The surface our binder covers is made of a short strand with its adjoining loop, a stretch of loop and helix, and a spot near the end of the chain. It belongs to a bacterial 4Fe-4S ferredoxin-type domain-containing protein.

Here is the target: MSTEYGISFLKEKCIQCHGCEVACKSWRGVESGVRWRRVDNIWHGSYPMVTSASASIACMHCVEPACVEVCPEGAIEKRALDGIVVVDSDACSGCQVCLDACPFEVPQFGVDGKMQKCDLCISAIDMDSETPPCVATCPTKALLFGQMESEEKAGEERSMRSDRS

And here is our starting minibinder, 76 residues long: SEFYYFRERAEYIKYRLEYAKKNYSREMLIFFYRIKIKEIKEIIRFLKRQLPDDDPLVLEYKRMLKIFRRELKELQ

Predicted starting complex, target first:
Amino acid sequence: MSTEYGISFLKEKCIQCHGCEVACKSWRGVESGVRWRRVDNIWHGSYPMVTSASASIACMHCVEPACVEVCPEGAIEKRALDGIVVVDSDACSGCQVCLDACPFEVPQFGVDGKMQKCDLCISAIDMDSETPPCVATCPTKALLFGQMESEEKAGEERSMRSDRS
Amino acid sequence: SEFYYFRERAEYIKYRLEYAKKNYSREMLIFFYRIKIKEIKEIIRFLKRQLPDDDPLVLEYKRMLKIFRRELKELQ
Repeated sequence: MSTEYGISFLKEKCIQCHGCEVACKSWRGVESGVRWRRVDNIWHGSYPMVTSASASIACMHCVEPACVEVCPEGAIEKRALDGIVVVDSDACSGCQVCLDACPFEVPQFGVDGKMQKCDLCISAIDMDSETPPCVATCPTKALLFGQMESEEKAGEERSMRSDRS
Repeated sequence: SEFYYFRERAEYIKYRLEYAKKNYSREMLIFFYRIKIKEIKEIIRFLKRQLPDDDPLVLEYKRMLKIFRRELKELQ
């Protein structure tokens, strides 16, 4: 059994308050025009039972990250210890291939032209005893932080995909 | 309002295509076309459940699909 850190999202609990994106941006100091976590719509069902559900979307730190595979500079790495996907900004060329490869379109590019995204607050919290601000701020506990087995994480990845990807 | 999303999505896909044509290698451009063709087909299926076949939005996505398939074939 292998486990990795991740954040799961319970769409039925989300009230679309956008607190998670604001808390992440404010606490991590994310620059203007960039969001590492965003609330956006995903589409489910078929006519006439179409539902528009909001999702809190950030890097899923995928079991098999397409962004790692496609990066021509080797700037993106999935850590063996905890499964967190991290970016070496110095190695990043800013080509943006990772954006088109990501099923969730989470890679962002700010003023330096380098890729940035959610890093599970690896440099900002003690992963064993603290929670990311996006999770902590959620008034309905729609976001859950913890360790997941690979099968569980792959299920979260599938639930976060929509017809827009 | 849901159809507003898909109108904006079409423009975004076209924007990313122009970026990819300028910046991606041939192999990554082929990859780009493959993932976007799959998405466009899914959107068309979704929209046709709610809109008539001759709706401008449905026709826009069908036109994109035709163009993207042709351009992918030219790369291969």

Nobody has measured binding here; every structure and outcome is a computed prediction. Each round changes the binder and compares it with the best design so far, the reference.

## Round 1

We put asparagine in place of Met28, lysine in place of Ile30 and lysine in place of Arg49. This is predicted to leave a poorer binder. All lie in the second helix. Asn28 still meets the target's Val97, position 30 makes no lasting contact either way, and position 49 loses its faint touch on the target's Ser46 and Tyr47. No single culprit stands out.

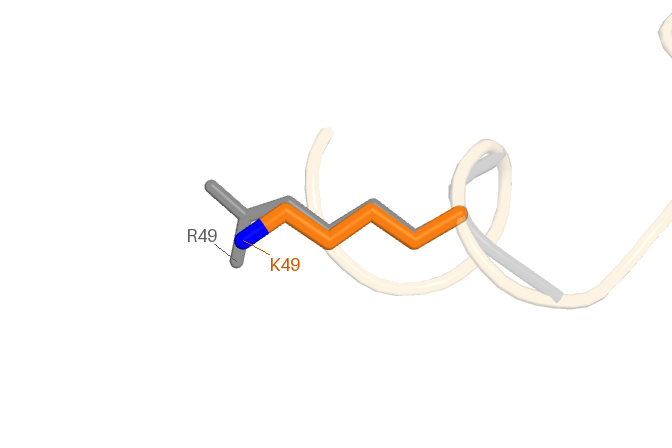
Lysine in place of Arg49, with the old binder laid onto the new pose, old side chain gray and new orange; target residues, blue in these close-ups, are too distant to appear. Dashes in these pictures mark polar contacts in a single prediction; a bond that most other predictions lack is treated as absent in the text.

## Round 2

Glutamine in place of Glu2, with aspartate in place of Arg16, badly hurts predicted binding. No reliable pose emerges. Glu2, in the opening loop, rests on the target's Trp43. Arg16, in the first helix, hydrogen-bonds to the target's Gln96, lies against Leu99 and forms a salt bridge with Asp100. Aspartate there would probably repel that partner.

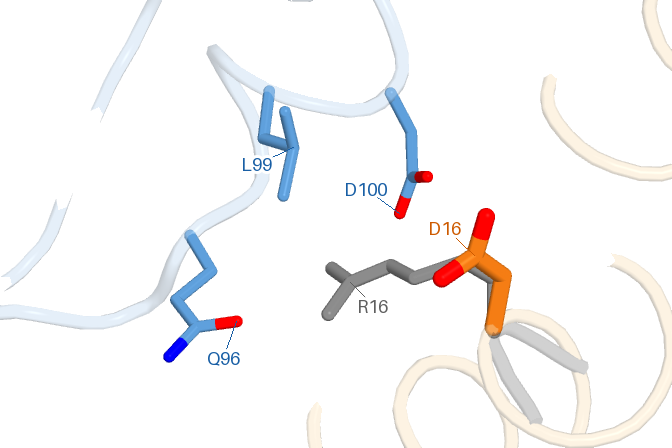
Aspartate in place of Arg16, laid onto the earlier pose beside the target's Gln96, Leu99 and Asp100.

## Round 3

With leucine in place of Tyr12, computed affinity falls steeply. The pose becomes uncertain. Yet this first-helix tyrosine only grazes the target's Leu99 and Glu105, so its contacts don't explain the loss.

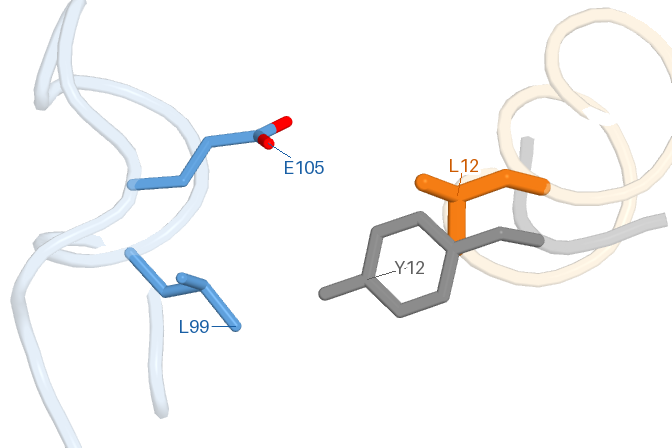
Leucine in place of Tyr12, near the target's Leu99 and Glu105.

## Round 4

After isoleucine in place of Arg9, leucine in place of Tyr24 and lysine in place of Arg49, modelled binding is far worse. We get no trustworthy pose. Arg9 pairs with the target's Glu105. Tyr24, in the loop between helices, nestles against the target's Gln96, Val97 and Asp100, hydrogen-bonding to the Gln96 backbone and to Asp100. Neither greasy replacement offers those polar interactions, though we cannot apportion blame.

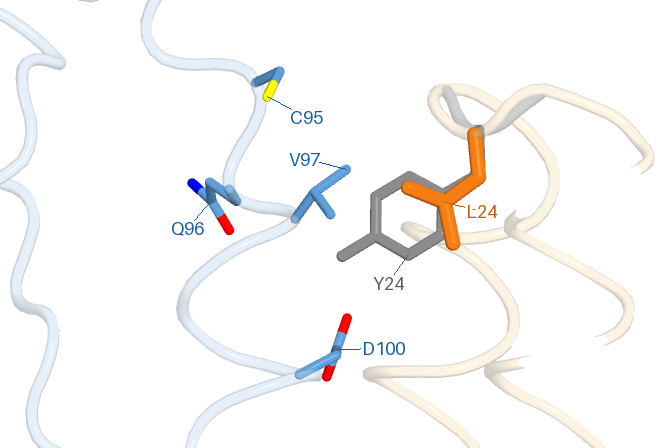
Leucine in place of Tyr24, laid onto the earlier pose near the target's Gln96, Val97 and Asp100.

## Round 5

With valine in place of Glu42, the variant is predicted to bind about as well as the reference. This second-helix position goes from no stable contact to leaning on the target's Arg164. An added contact need not be a gain, and we keep Glu42.

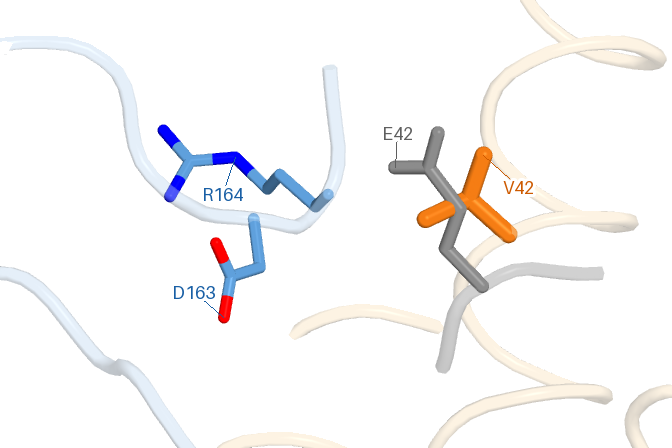
Valine in place of Glu42, near the target's Asp163 and Arg164.

## Round 6

Aspartate in place of Tyr19 and glutamate in place of Lys36 severely undermine the predicted interaction. No dependable pose remains. Tyr19, in the first helix, covers the target's Cys95 and Gln96 and hydrogen-bonds to the Cys95 backbone. Lys36, in the second, pairs with the target's Glu105. Losing the ring or reversing the charge could each be costly.

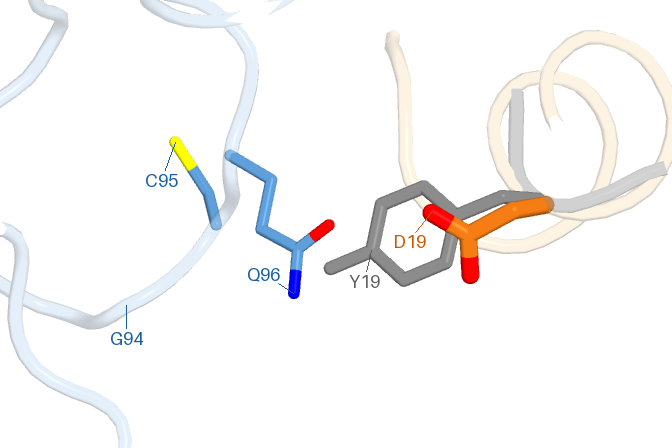
Aspartate in place of Tyr19, laid onto the earlier pose by the target's Cys95 and Gln96.

## Round 7

Aspartate in place of Arg16, now with leucine in place of Phe32, is expected to leave a much poorer binder. The pose is unresolved. Both original side chains meet the target's Asp100, the arginine through charge and the second-helix phenylalanine through packing. Since Asp16 also accompanies the loss in round 2, we learn little about Leu32.

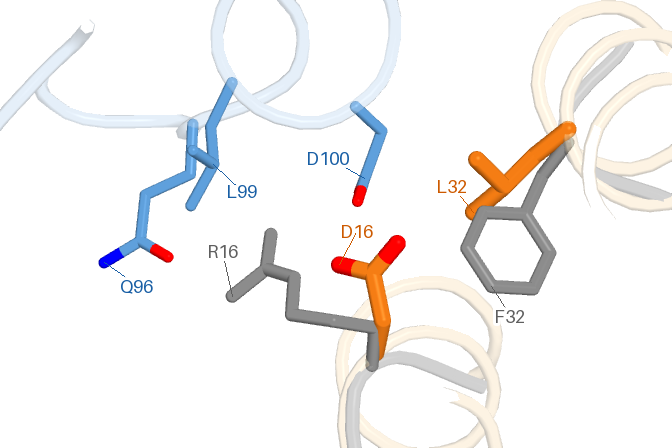
Aspartate in place of Arg16 and leucine in place of Phe32, laid onto the earlier pose around the target's Asp100.

## Round 8

We evaluate glutamate in place of Arg16 with arginine in place of Glu39, and the pair greatly hurts computed binding. The binder cannot be placed with confidence. Glu39 only brushes the target's Arg164, so suspicion falls on position 16, where a longer acid would still face the target's Asp100.

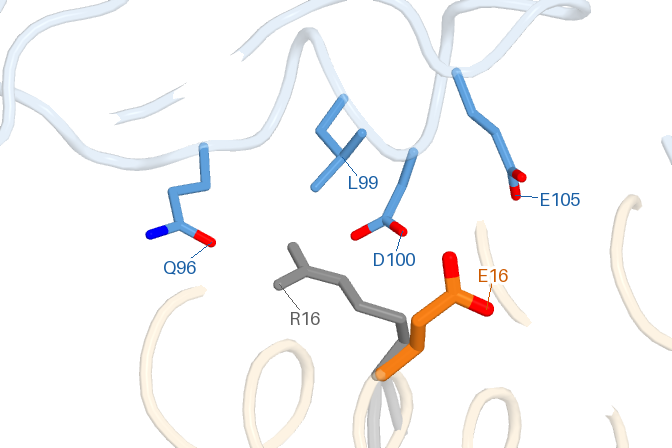
Glutamate in place of Arg16, laid onto the earlier pose near the target's Gln96, Leu99, Asp100 and Glu105.

## Round 9

With histidine in place of Tyr12, tryptophan in place of Tyr19 and phenylalanine in place of Tyr24, affinity declines sharply in silico. There is no convincing pose. Every position keeps a ring but loses its hydroxyl, which may matter for the hydrogen bonds from positions 19 and 24 to the target's Cys95, Gln96 and Asp100.

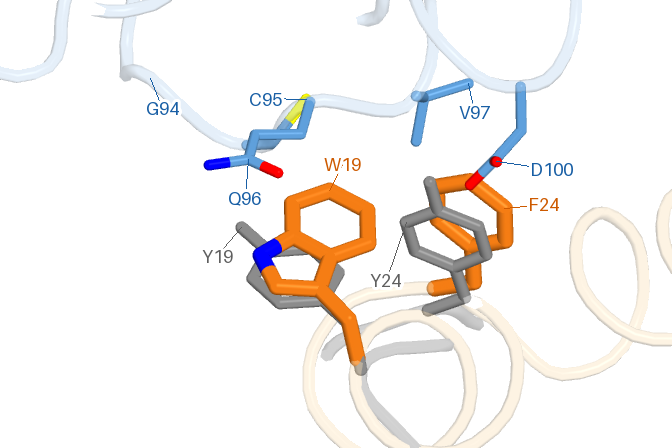
Phenylalanine in place of Tyr24 and tryptophan in place of Tyr19, laid onto the earlier pose along the target's Cys95, Gln96, Val97 and Asp100.

## Round 10

After methionine in place of Tyr19, predicted binding is much worse than the reference's. This change alone leaves the pose in doubt. Taken with aspartate and tryptophan, it suggests that the target's Cys95 and Gln96 suit tyrosine's particular combination of flat ring and hydroxyl.

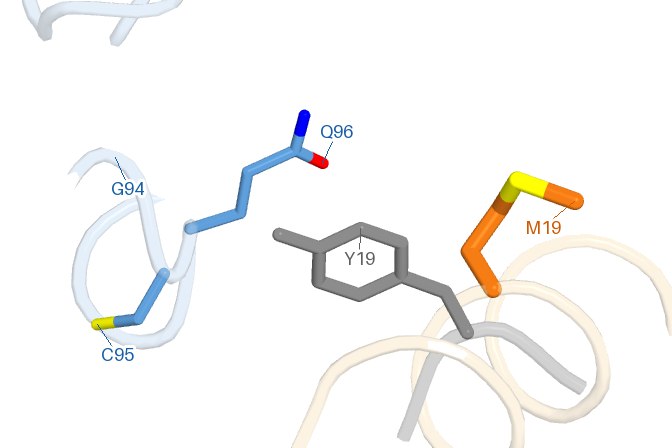
Methionine in place of Tyr19, beside the target's Gly94, Cys95 and Gln96.

## Round 11

With lysine in place of Arg16, arginine in place of Met28 and methionine in place of Phe32, the variant is modelled to bind far worse. No firm pose appears. Lysine preserves the charge facing the target's Asp100 but lacks arginine's broad hydrogen-bonding tip. Altered packing on the target's Val97 and Asp100 could also contribute.

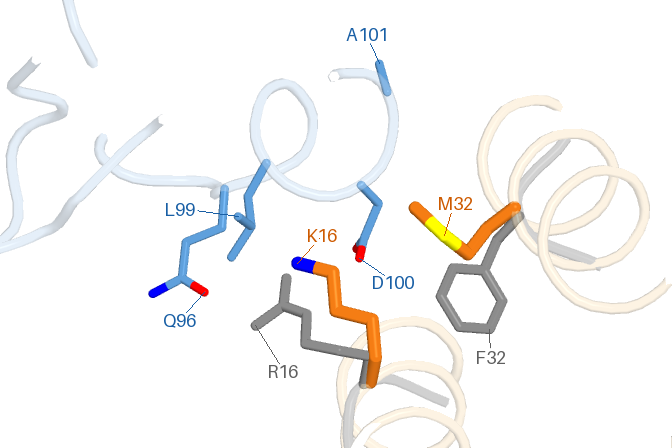
Lysine in place of Arg16 and methionine in place of Phe32, laid onto the earlier pose near the target's Gln96, Leu99 and Asp100.

## Round 12

Histidine in place of Arg16 strongly undermines the computed interaction. The pose is again unreliable, and now position 16 is isolated. Histidine is shorter and mostly neutral. Across all these replacements, the likely lesson is that engaging the target's Gln96 and Asp100 together takes arginine's reach, charge and shape.

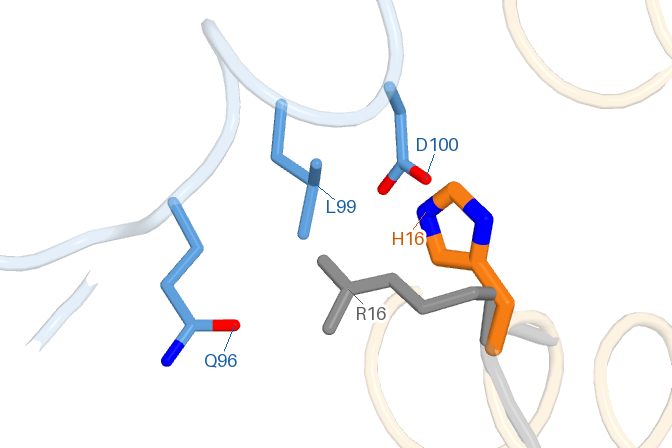
Histidine in place of Arg16, laid onto the earlier pose by the target's Gln96, Leu99 and Asp100.

## Round 13

Lysine in place of Glu39 is predicted to make a better binder. The pose shifts, and this second-helix position trades a light touch on the target's Arg164 for one on Glu105. The binder's Lys36 gains a salt bridge to the target's Asp100, while the binder's Phe46 leaves the target's Val50. Positive charge plausibly suits this acidic patch; the arginine in round 8 is confounded by Glu16. This becomes the reference.

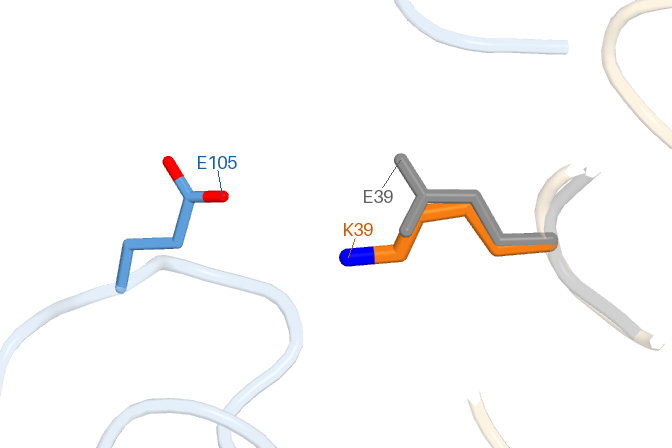
Lysine in place of Glu39, near the target's Glu105, with the old binder laid onto the new pose.

## Round 14

Phenylalanine in place of Glu2, with aspartate in place of Tyr5, helps predicted binding. Glu2 by now only skims the target's Tyr47 and Val50, whereas Phe2 sits against Trp43 and Val50. Asp5, in the first helix, keeps tyrosine's contact with the target's Trp43 and adds a hydrogen bond. The binder's Phe6 and Phe46 also reach that tryptophan, and its Gln50 bonds to the target's Gly45 backbone, although Arg9 loses its salt bridge. Fuller coverage of Trp43 may explain the gain. We carry both changes forward.

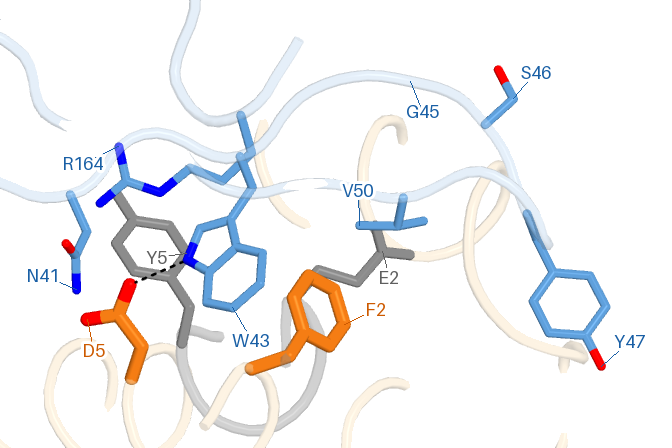
Phenylalanine in place of Glu2 and aspartate in place of Tyr5, around the target's Trp43, Tyr47 and Val50.

## Round 15

With arginine in place of Phe2, glutamine in place of Met28 and valine in place of Ile35, computed affinity improves over the reference. The pose moves. Arg2 keeps the target's Trp43 but not Val50, position 28 passes from the target's Pro72 to Val97, and position 35 still hardly meets Asp100. The Asp5 hydrogen bond and the Phe6 and Phe46 contacts with the target's Trp43 disappear, so contacts offer no clear explanation. All three changes enter the reference.

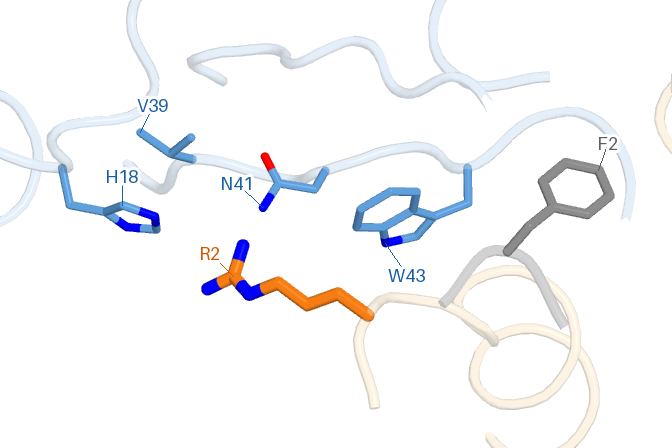
Arginine in place of Phe2, near the target's Asn41 and Trp43, with the old binder laid onto the new pose.

## Round 16

After histidine in place of Gln28 and methionine in place of Phe32, expected binding is far worse. The pose shifts. His28 keeps the target's Val97, adds Pro72 and hydrogen-bonds to the Val70 backbone, while Met32 still lies on Asp100. These contacts don't account for the drop, though every variant lacking Phe32 fares badly, always alongside other changes.

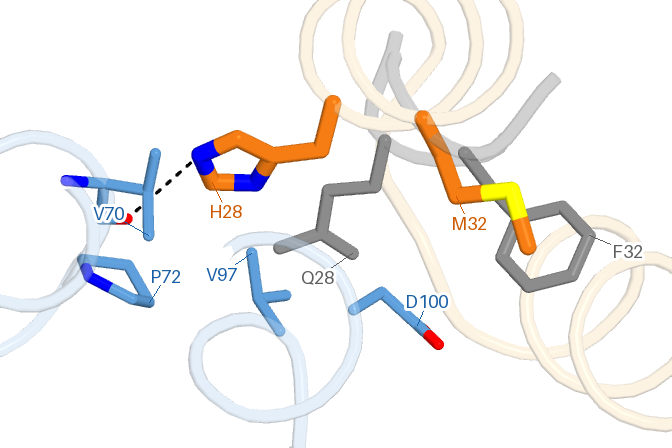
Histidine in place of Gln28 and methionine in place of Phe32, near the target's Val70, Pro72, Val97 and Asp100.

## What this target wants

The best design comes from round 15 and carries Arg2, Asp5, Gln28, Val35 and Lys39. Its modelled interface is confident, and it is predicted to bind far better than the start.

Its sequence is: SRFYDFRERAEYIKYRLEYAKKNYSREQLIFFYRVKIKKIKEIIRFLKRQLPDDDPLVLEYKRMLKIFRRELKELQ

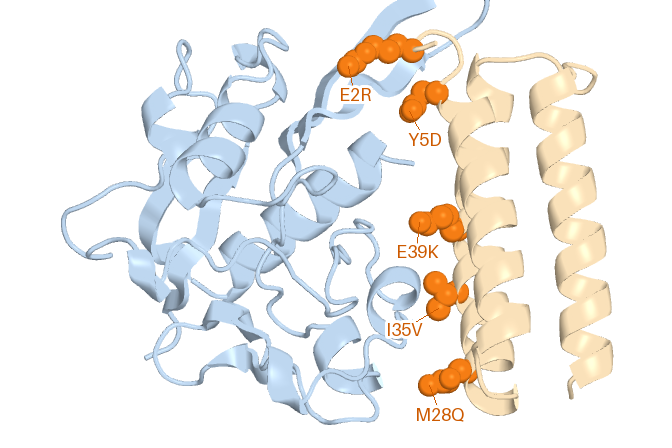
The final complex, target pale blue and binder pale orange, with side chains that differ from the start as orange spheres.

The predictions favor a core of Arg16, Tyr19 and Tyr24 on the binder, packing and hydrogen-bonding along the target's Cys95 to Asp100. Single changes support Arg16 and Tyr19, and also Tyr12, which ends up against the target's Glu105. The case for Tyr24 and Phe32 rests on combined changes.

Around that core, they favor positive side chains facing the target's acids: Lys36 to Asp100 and Lys39 to Glu105. The binder's Phe31, never varied, covers the target's Val70, Val97 and Ala101. Position 2 seems more flexible, meeting the target's Trp43 with either phenylalanine or arginine, and position 28 can meet Val97 with methionine or glutamine.

What they disfavor is an acid at binder position 16 or 36, and replacing Arg16 or the interface tyrosines, even with similar residues.